A helical minibinder against a DUF296 protein

The starting design is a 75-residue minibinder whose two helices lie against the strands and loops of a DUF296 domain-containing protein from Pseudonocardiaceae.

Target sequence: MLVQVERLSRTPDDVTLVTLRTPIGTVSACWAGNLEAAAGEHHVEWELDEEFRWGSNCLPVAVEEPCLRQDEHAVFCRGRLGLTGIEAAQPFAHLELADAVIDLGHVDALPPGMAGAWVEVHLGPEKITIYPYQL

Starting binder sequence: QSLSRSERKEIRKEARDVLHVILLAFYRRRRARASSGGGGSAFDDDDERALSRRIRKLYIDLLHIYYQEYRQRRQ

Computed backbone of the complex, before any changes:
């Protein structure tokens, strides 16, 4: 995903948060790249470091549009849920978020038949890491 | 049996490096075509997004195979 990186700040825990302007919304996340080169346009990968559970931080939505939004407590990512190994007792999951595809690991308590469903996951911005890469 | 978050991070790191190599090769090919007489155009943006999504889906499939292999070795 191509994003505009703005406003670097450091938390007391020495974590660098950035503001990301993306085609589907503006959110905060941790920056894993070079701090001196952070401002500007980057191709990035997303990492969501959270344990997801259906009905808690992974919920069905009626709106079938990709979205990134943030409130005072969490970042919200809306996209299509994908599953690998649906025959297994605990399939692996991913989120299709515009042109990004993000690993979710497992979604605990996931109902059957949710592949392709539109969902929204949420987590603190400090649990999101952005990895820039050179083209 | 589920993988820990630490185990998934290690596997993701290795798989992310593979994804970056593939994406780099794809975008280098597009720049070479742009330099030889084509500009980026609006009609290619939807096709580019579709292809990028397919490449990332292959990355996710690879990642999940690694998860299964790692989990099996722990048994």

All structures and outcomes here come from computation, and none has been measured.

On binder helix 1, R5, R8, K9, R12 and R16 form salt bridges with an acidic patch of the target made of E47, D49, E51 and D103. Farther along, binder H20, L23, L24 and Y27 meet the target's tail at Y133 and L135. On helix 2, I60, L63, H64 and Y67 cover a target surface that includes T84, F92, H94, V101 and D103. Each step mutates the template, meaning the leading design at that point, and is compared with it.

Step 1 pairs R16W with L19E on helix 1 and is predicted to be neutral. Tryptophan gives up the salt bridge to target E47 but lies against E45, Y131 and Y133, while the new glutamate puts a like charge near E45. The broader aromatic contact may offset these electrostatic costs. The template stays.

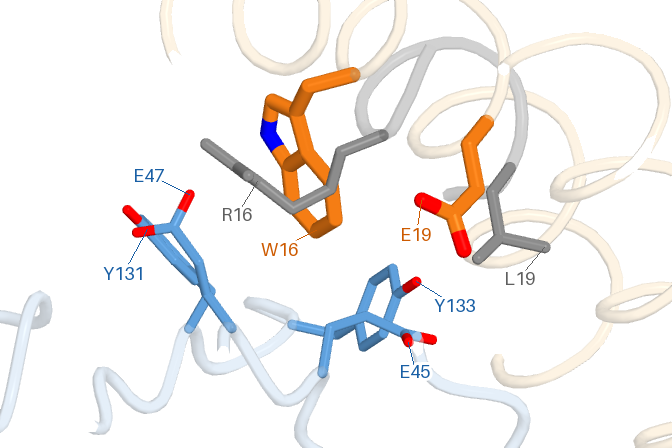
R16W and L19E near target E45, E47, Y131 and Y133, with old side chains gray, new ones orange and target residues blue. The close-ups each come from a single predicted structure, whose polar contacts are dashed; the text goes by what most predictions agree on, which may be fewer bonds.

In step 2, Y27L on helix 1 scores level with the template and is not kept. Leucine touches target L135 just as tyrosine does, suggesting that this hydrophobic contact needs no aromatic ring.

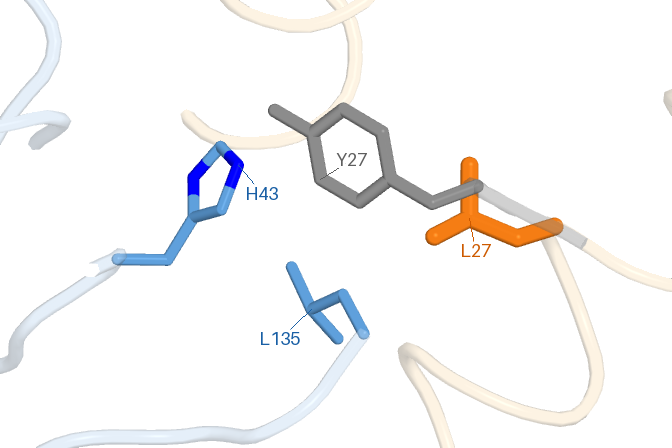
Y27L with target H43 and L135.

Step 3 tries R16A, which is predicted to be harmless. Alanine loses both the bridge to target E47 and the contact with Y131, so this template, which remains in place, apparently manages without them.

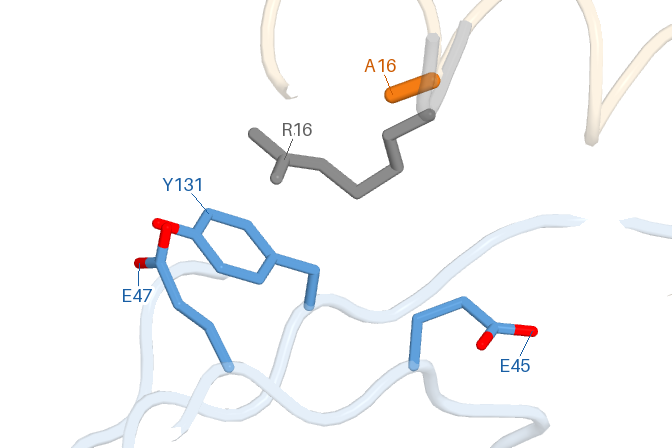
R16A with target E45, E47 and Y131.

Step 4 combines R16S with Y67E and ranks far worse. No reliable complex is predicted. In the template, binder Y67 rests against target F92 and hydrogen-bonds to D103, so a glutamate could both remove aromatic contact and repel the aspartate. That is a plausible cause, although serine is not tested alone.

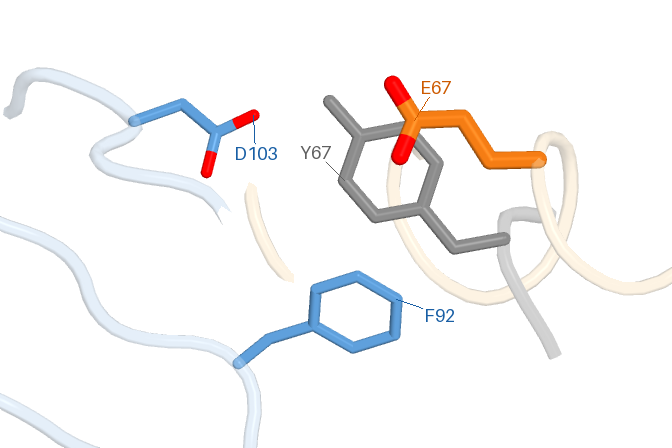
Y67E with target F92 and D103.

R16L and H64T, in step 5, are predicted to weaken binding. Leucine touches target E45 and Y131 but cannot bridge to E47. On helix 2, threonine keeps histidine's hydrogen bond to target T84 and its contact with F92, but loses A93 and the hydrogen bond to D103. Since this template tolerates alanine at 16, the shorter reach at 64 is the likelier cause.

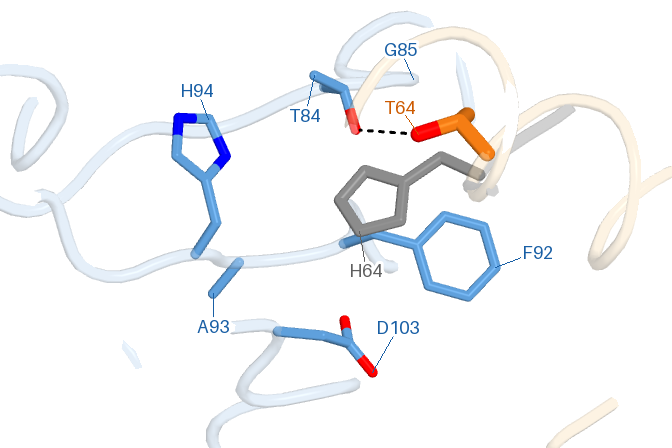
H64T with target T84, F92, A93 and D103.

Step 6 introduces K9R and L24R on helix 1, and the ranking hardly moves. Arginine at 9 preserves the salt bridge to target D49, while arginine at 24 leaves L135 and only grazes Q134. The leucine contact seems dispensable, and neither mutation is kept.

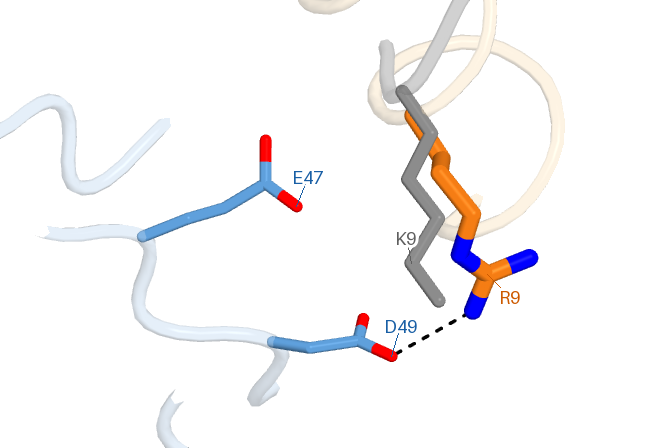
K9R with target E47 and D49.

Step 7, L24V with Y59R, scores above the template. The smaller valine only brushes target Q134 and L135. On helix 2, Y59 has no consistent partner, whereas arginine lies along target V101 and forms a salt bridge with E45, which binder R56 gives up. Position 59 may be better placed to serve that glutamate, though the two mutations are not separated. Both enter the template.

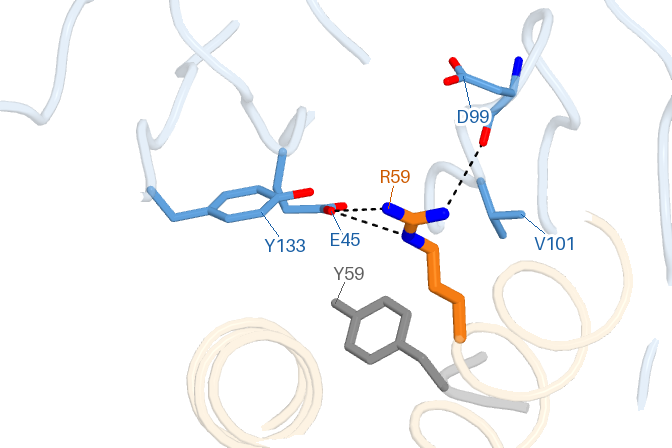
Y59R with target E45, D99, V101 and Y133.

In step 8, R12Y on helix 1 is predicted to be strongly deleterious. Arginine bridges to target D103 and hydrogen-bonds to the L48 backbone. Tyrosine still touches E47 and D103 and bonds to the W46 backbone, but has no charge to offer. Binder K9 and R16 also lose their bridges to E47, so a cation here appears to support the wider charged network.

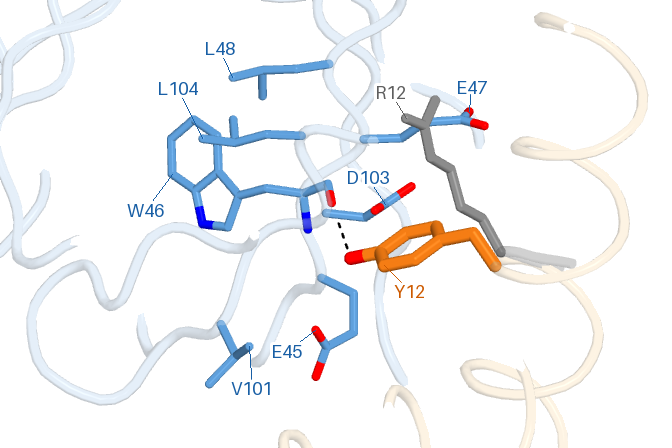
R12Y with target W46, E47, L48 and D103.

Step 9 makes Y27L and L58Q, which together rank about the same as the template and are set aside. The binder shifts, and leucine touches target H43 and Y133 as well as L135, while binder K9 loses its bridge to E47. Gains at one end of helix 1 may balance losses at the other. Position 58 has no lasting target contact in either form.

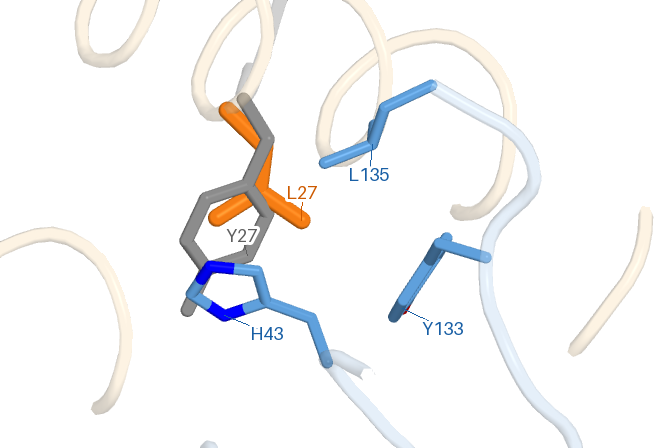
Y27L with target H43, Y133 and L135, the old binder laid onto the new pose.

For step 10, R56M and R71S on helix 2 are predicted to be neutral. Methionine keeps the contact with target V101 but drops arginine's bridge to E96 and hydrogen bond to the A98 backbone. Serine lets go of F92. Neither arginine looks essential, but the template is unchanged.

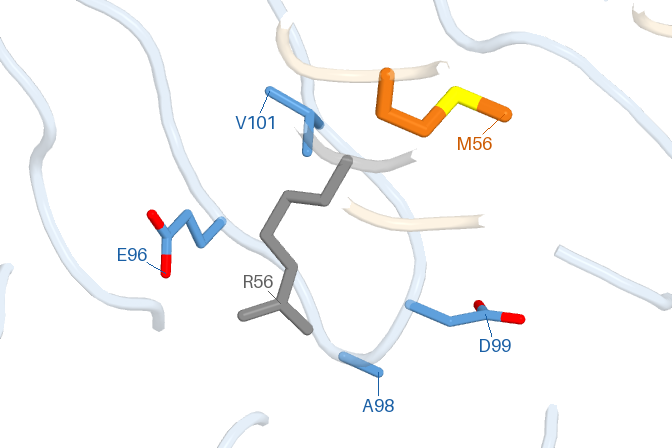
R56M with target E96, A98, D99 and V101.

Step 11 brings Y67F with R71L and scores below the template. Phenylalanine still meets target F92 but lacks the hydroxyl that bonds to D103, and leucine at 71 loses F92. As that second contact also goes in step 10 without apparent harm, the missing hydroxyl is the stronger suspect.

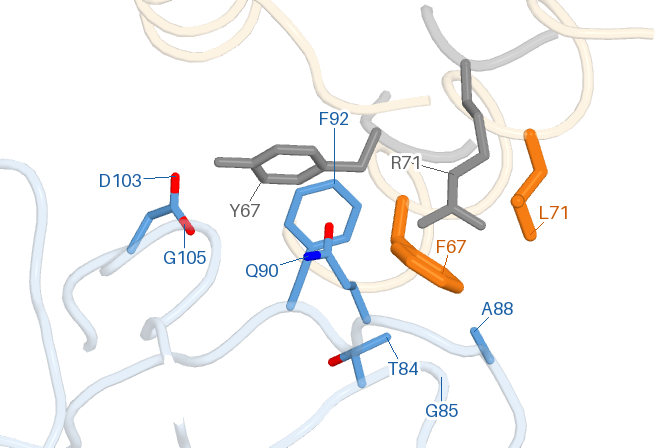
Y67F and R71L with target Q90, F92 and D103.

Step 12, R12H plus I60H, ranks much worse. The binder can no longer be placed with confidence. Histidine is shorter than arginine and mostly uncharged, a poor substitute in the bridge to target D103. At 60 it puts a polar ring where isoleucine fits against target H94 and V101. Either change could contribute.

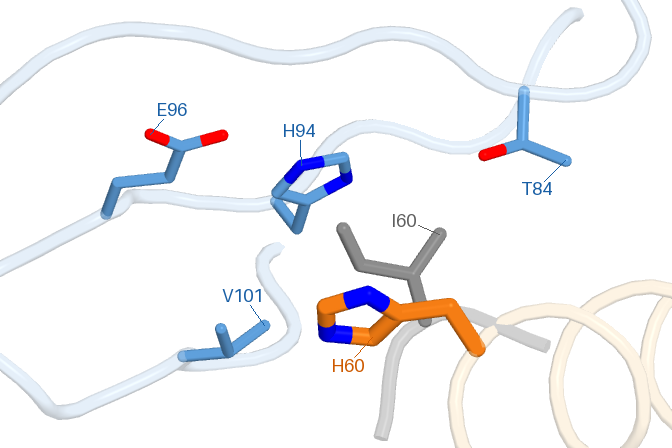
I60H with target T84, H94, E96 and V101, the variant laid onto the earlier design's pose.

In step 13, R16M and R59K are predicted to be harmless. Methionine retains contact with target E45 but loses Y131 and the bridge to E47, which binder R12 now engages. Lysine keeps the E45 bridge and bonds to the V101 backbone, suggesting that either cation serves at 59. The pair is not carried forward.

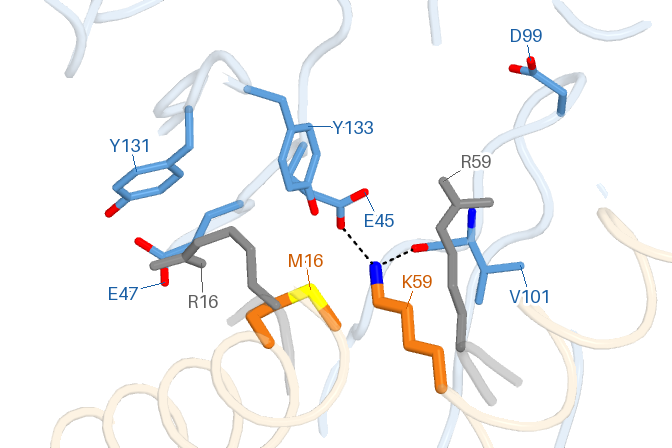
R59K and R16M with target E45, E47, V101 and Y131.

Step 14 makes Y67M alone, and it is predicted to be harmful. Methionine reaches target F92 but loses both the contact and the hydrogen bond with D103. This echoes step 11 and supports the inference that the tyrosine's link to D103 matters in this template.

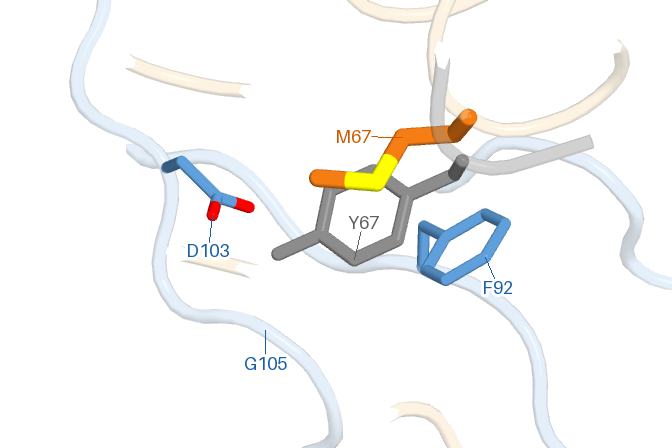
Y67M with target F92, D103 and G105.

R8A and R16A, in step 15, score far below the template. The prediction finds no dependable binding arrangement. The mutations remove the side chains that bridge to target E51 and E47. R16A is tolerated in the starting design, so the cause may be R8A, the combined loss of charge, or a greater reliance on R16 in this template.

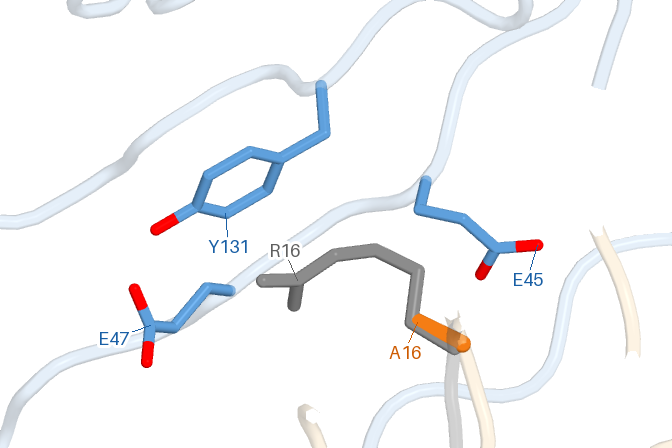
R16A with target E45, E47 and Y131.

Step 16 joins R12Y to H20V and is predicted to weaken binding greatly. The binder's placement is again uncertain. Valine replaces a histidine that touches target Y133 and bonds to the Q134 backbone, but R12Y is already very costly alone, so little can be concluded about position 20.

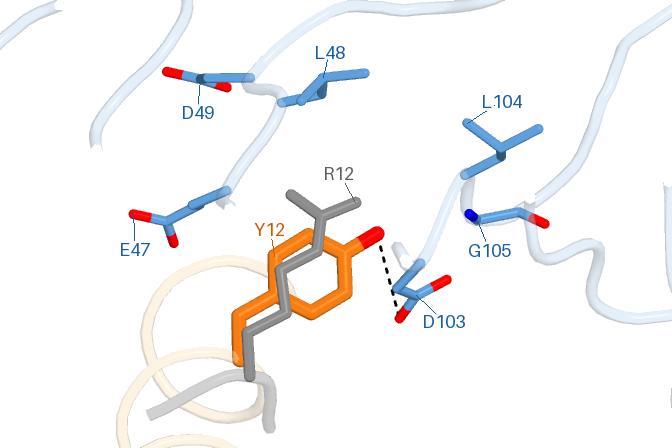
R12Y with target E47, L48 and D103.

In step 17, R56N is predicted to be beneficial. Arginine's links to target E96 and A98 give way to a hydrogen bond from asparagine to the D99 backbone, with the V101 contact preserved. Binder L63 and H64 also gain contact with target F92. A short polar residue may let helix 2 seat better, and N56 joins the template.

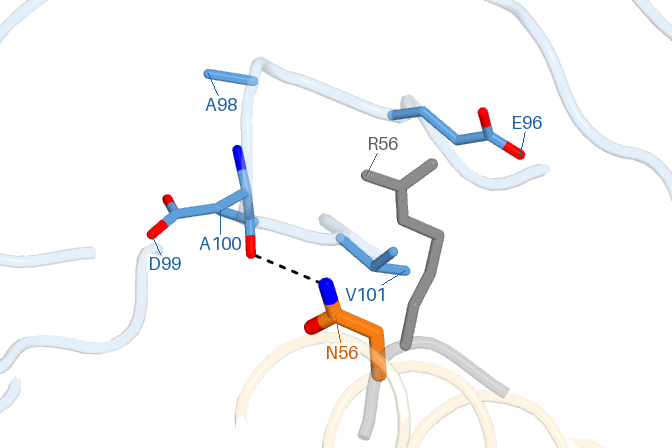
R56N with target E96, A98, D99 and V101.

Step 18 tests R16V, which ranks far worse. Valine touches target E45 but loses Y131 and the bridge to E47. Those losses do not fully explain the result, since alanine and methionine incur them harmlessly in earlier templates. Valine's branched side chain suits helices poorly, and this template may also depend more on the arginine.

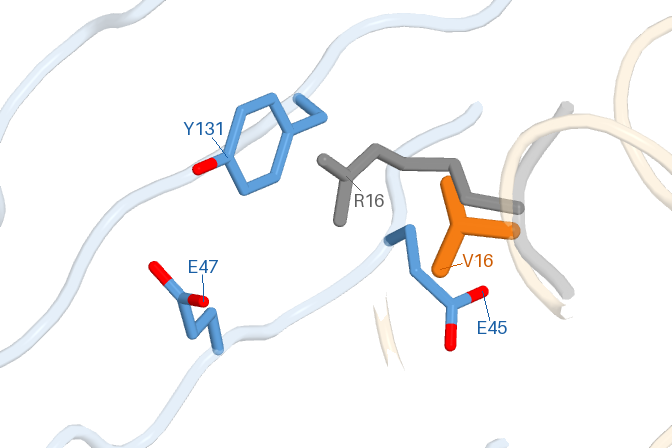
R16V with target E45, E47 and Y131.

Step 19 combines Y67M with Q68A and is predicted to be helpful. Methionine keeps the contact with target F92, and alanine lightly touches that ring, which glutamine does not consistently reach. Binder S2 and L3 also settle against target Q90, H106 and F92. Unlike in step 14, the template's Y67 already lacks its bond to D103, so replacing it may cost less. Because both the background and position 68 differ, the gain cannot be assigned to one mutation. Both are kept.

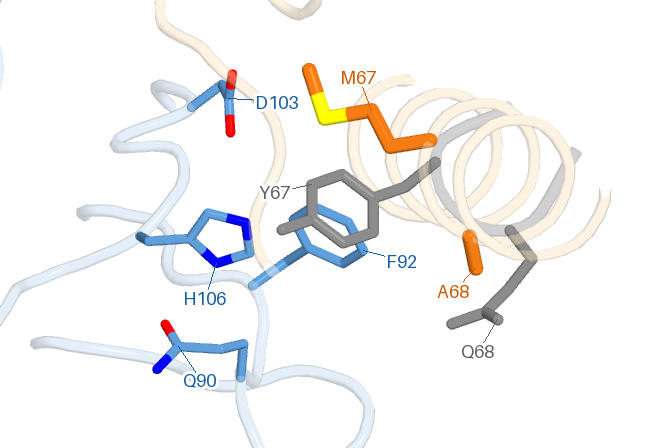
Y67M and Q68A with target Q90, F92, D103 and H106.

The best design overall thus carries L24V, R56N, Y59R, Y67M and Q68A. It ranks far better than the start, and its interface is predicted with confidence.

Final binder sequence: QSLSRSERKEIRKEARDVLHVILVAFYRRRRARASSGGGGSAFDDDDERALSRRINKLRIDLLHIYMAEYRQRRQ

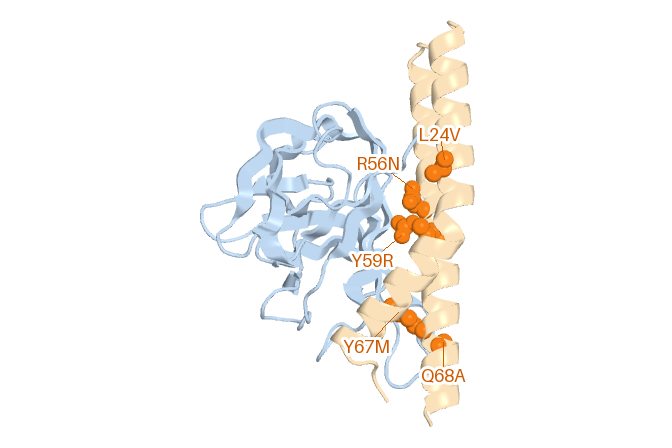
The whole final complex, with the target pale blue, the binder pale orange and side chains that differ from the start as orange spheres.

The predictions favor a binder that meets this target's acidic patch with long, positive side chains. Binder R12, facing target E47 and D103, is the clearest case, as every variant replacing it ranks far worse. Binder R5, R8, K9 and R16 extend that network, and R16 is best retained even though some templates tolerate its loss. A cation at 59 pairs with target E45.

On helix 2, the predictions favor a short polar asparagine at 56 near the target D99 backbone. They also support keeping hydrophobic I60 against target H94 and V101, and H64 within hydrogen-bonding reach of T84 and D103, though both are changed only in paired mutations. Position 67 calls for a sizable uncharged side chain against target F92: tyrosine where it bonds to D103, or methionine in the setting of N56 and A68. Binder positions 24 and 27, by the target's tail, are more forgiving. The changes to avoid are aromatic rings at 12, valine at 16, stripping several cations from helix 1 and, probably, an acid at 67 beside target D103.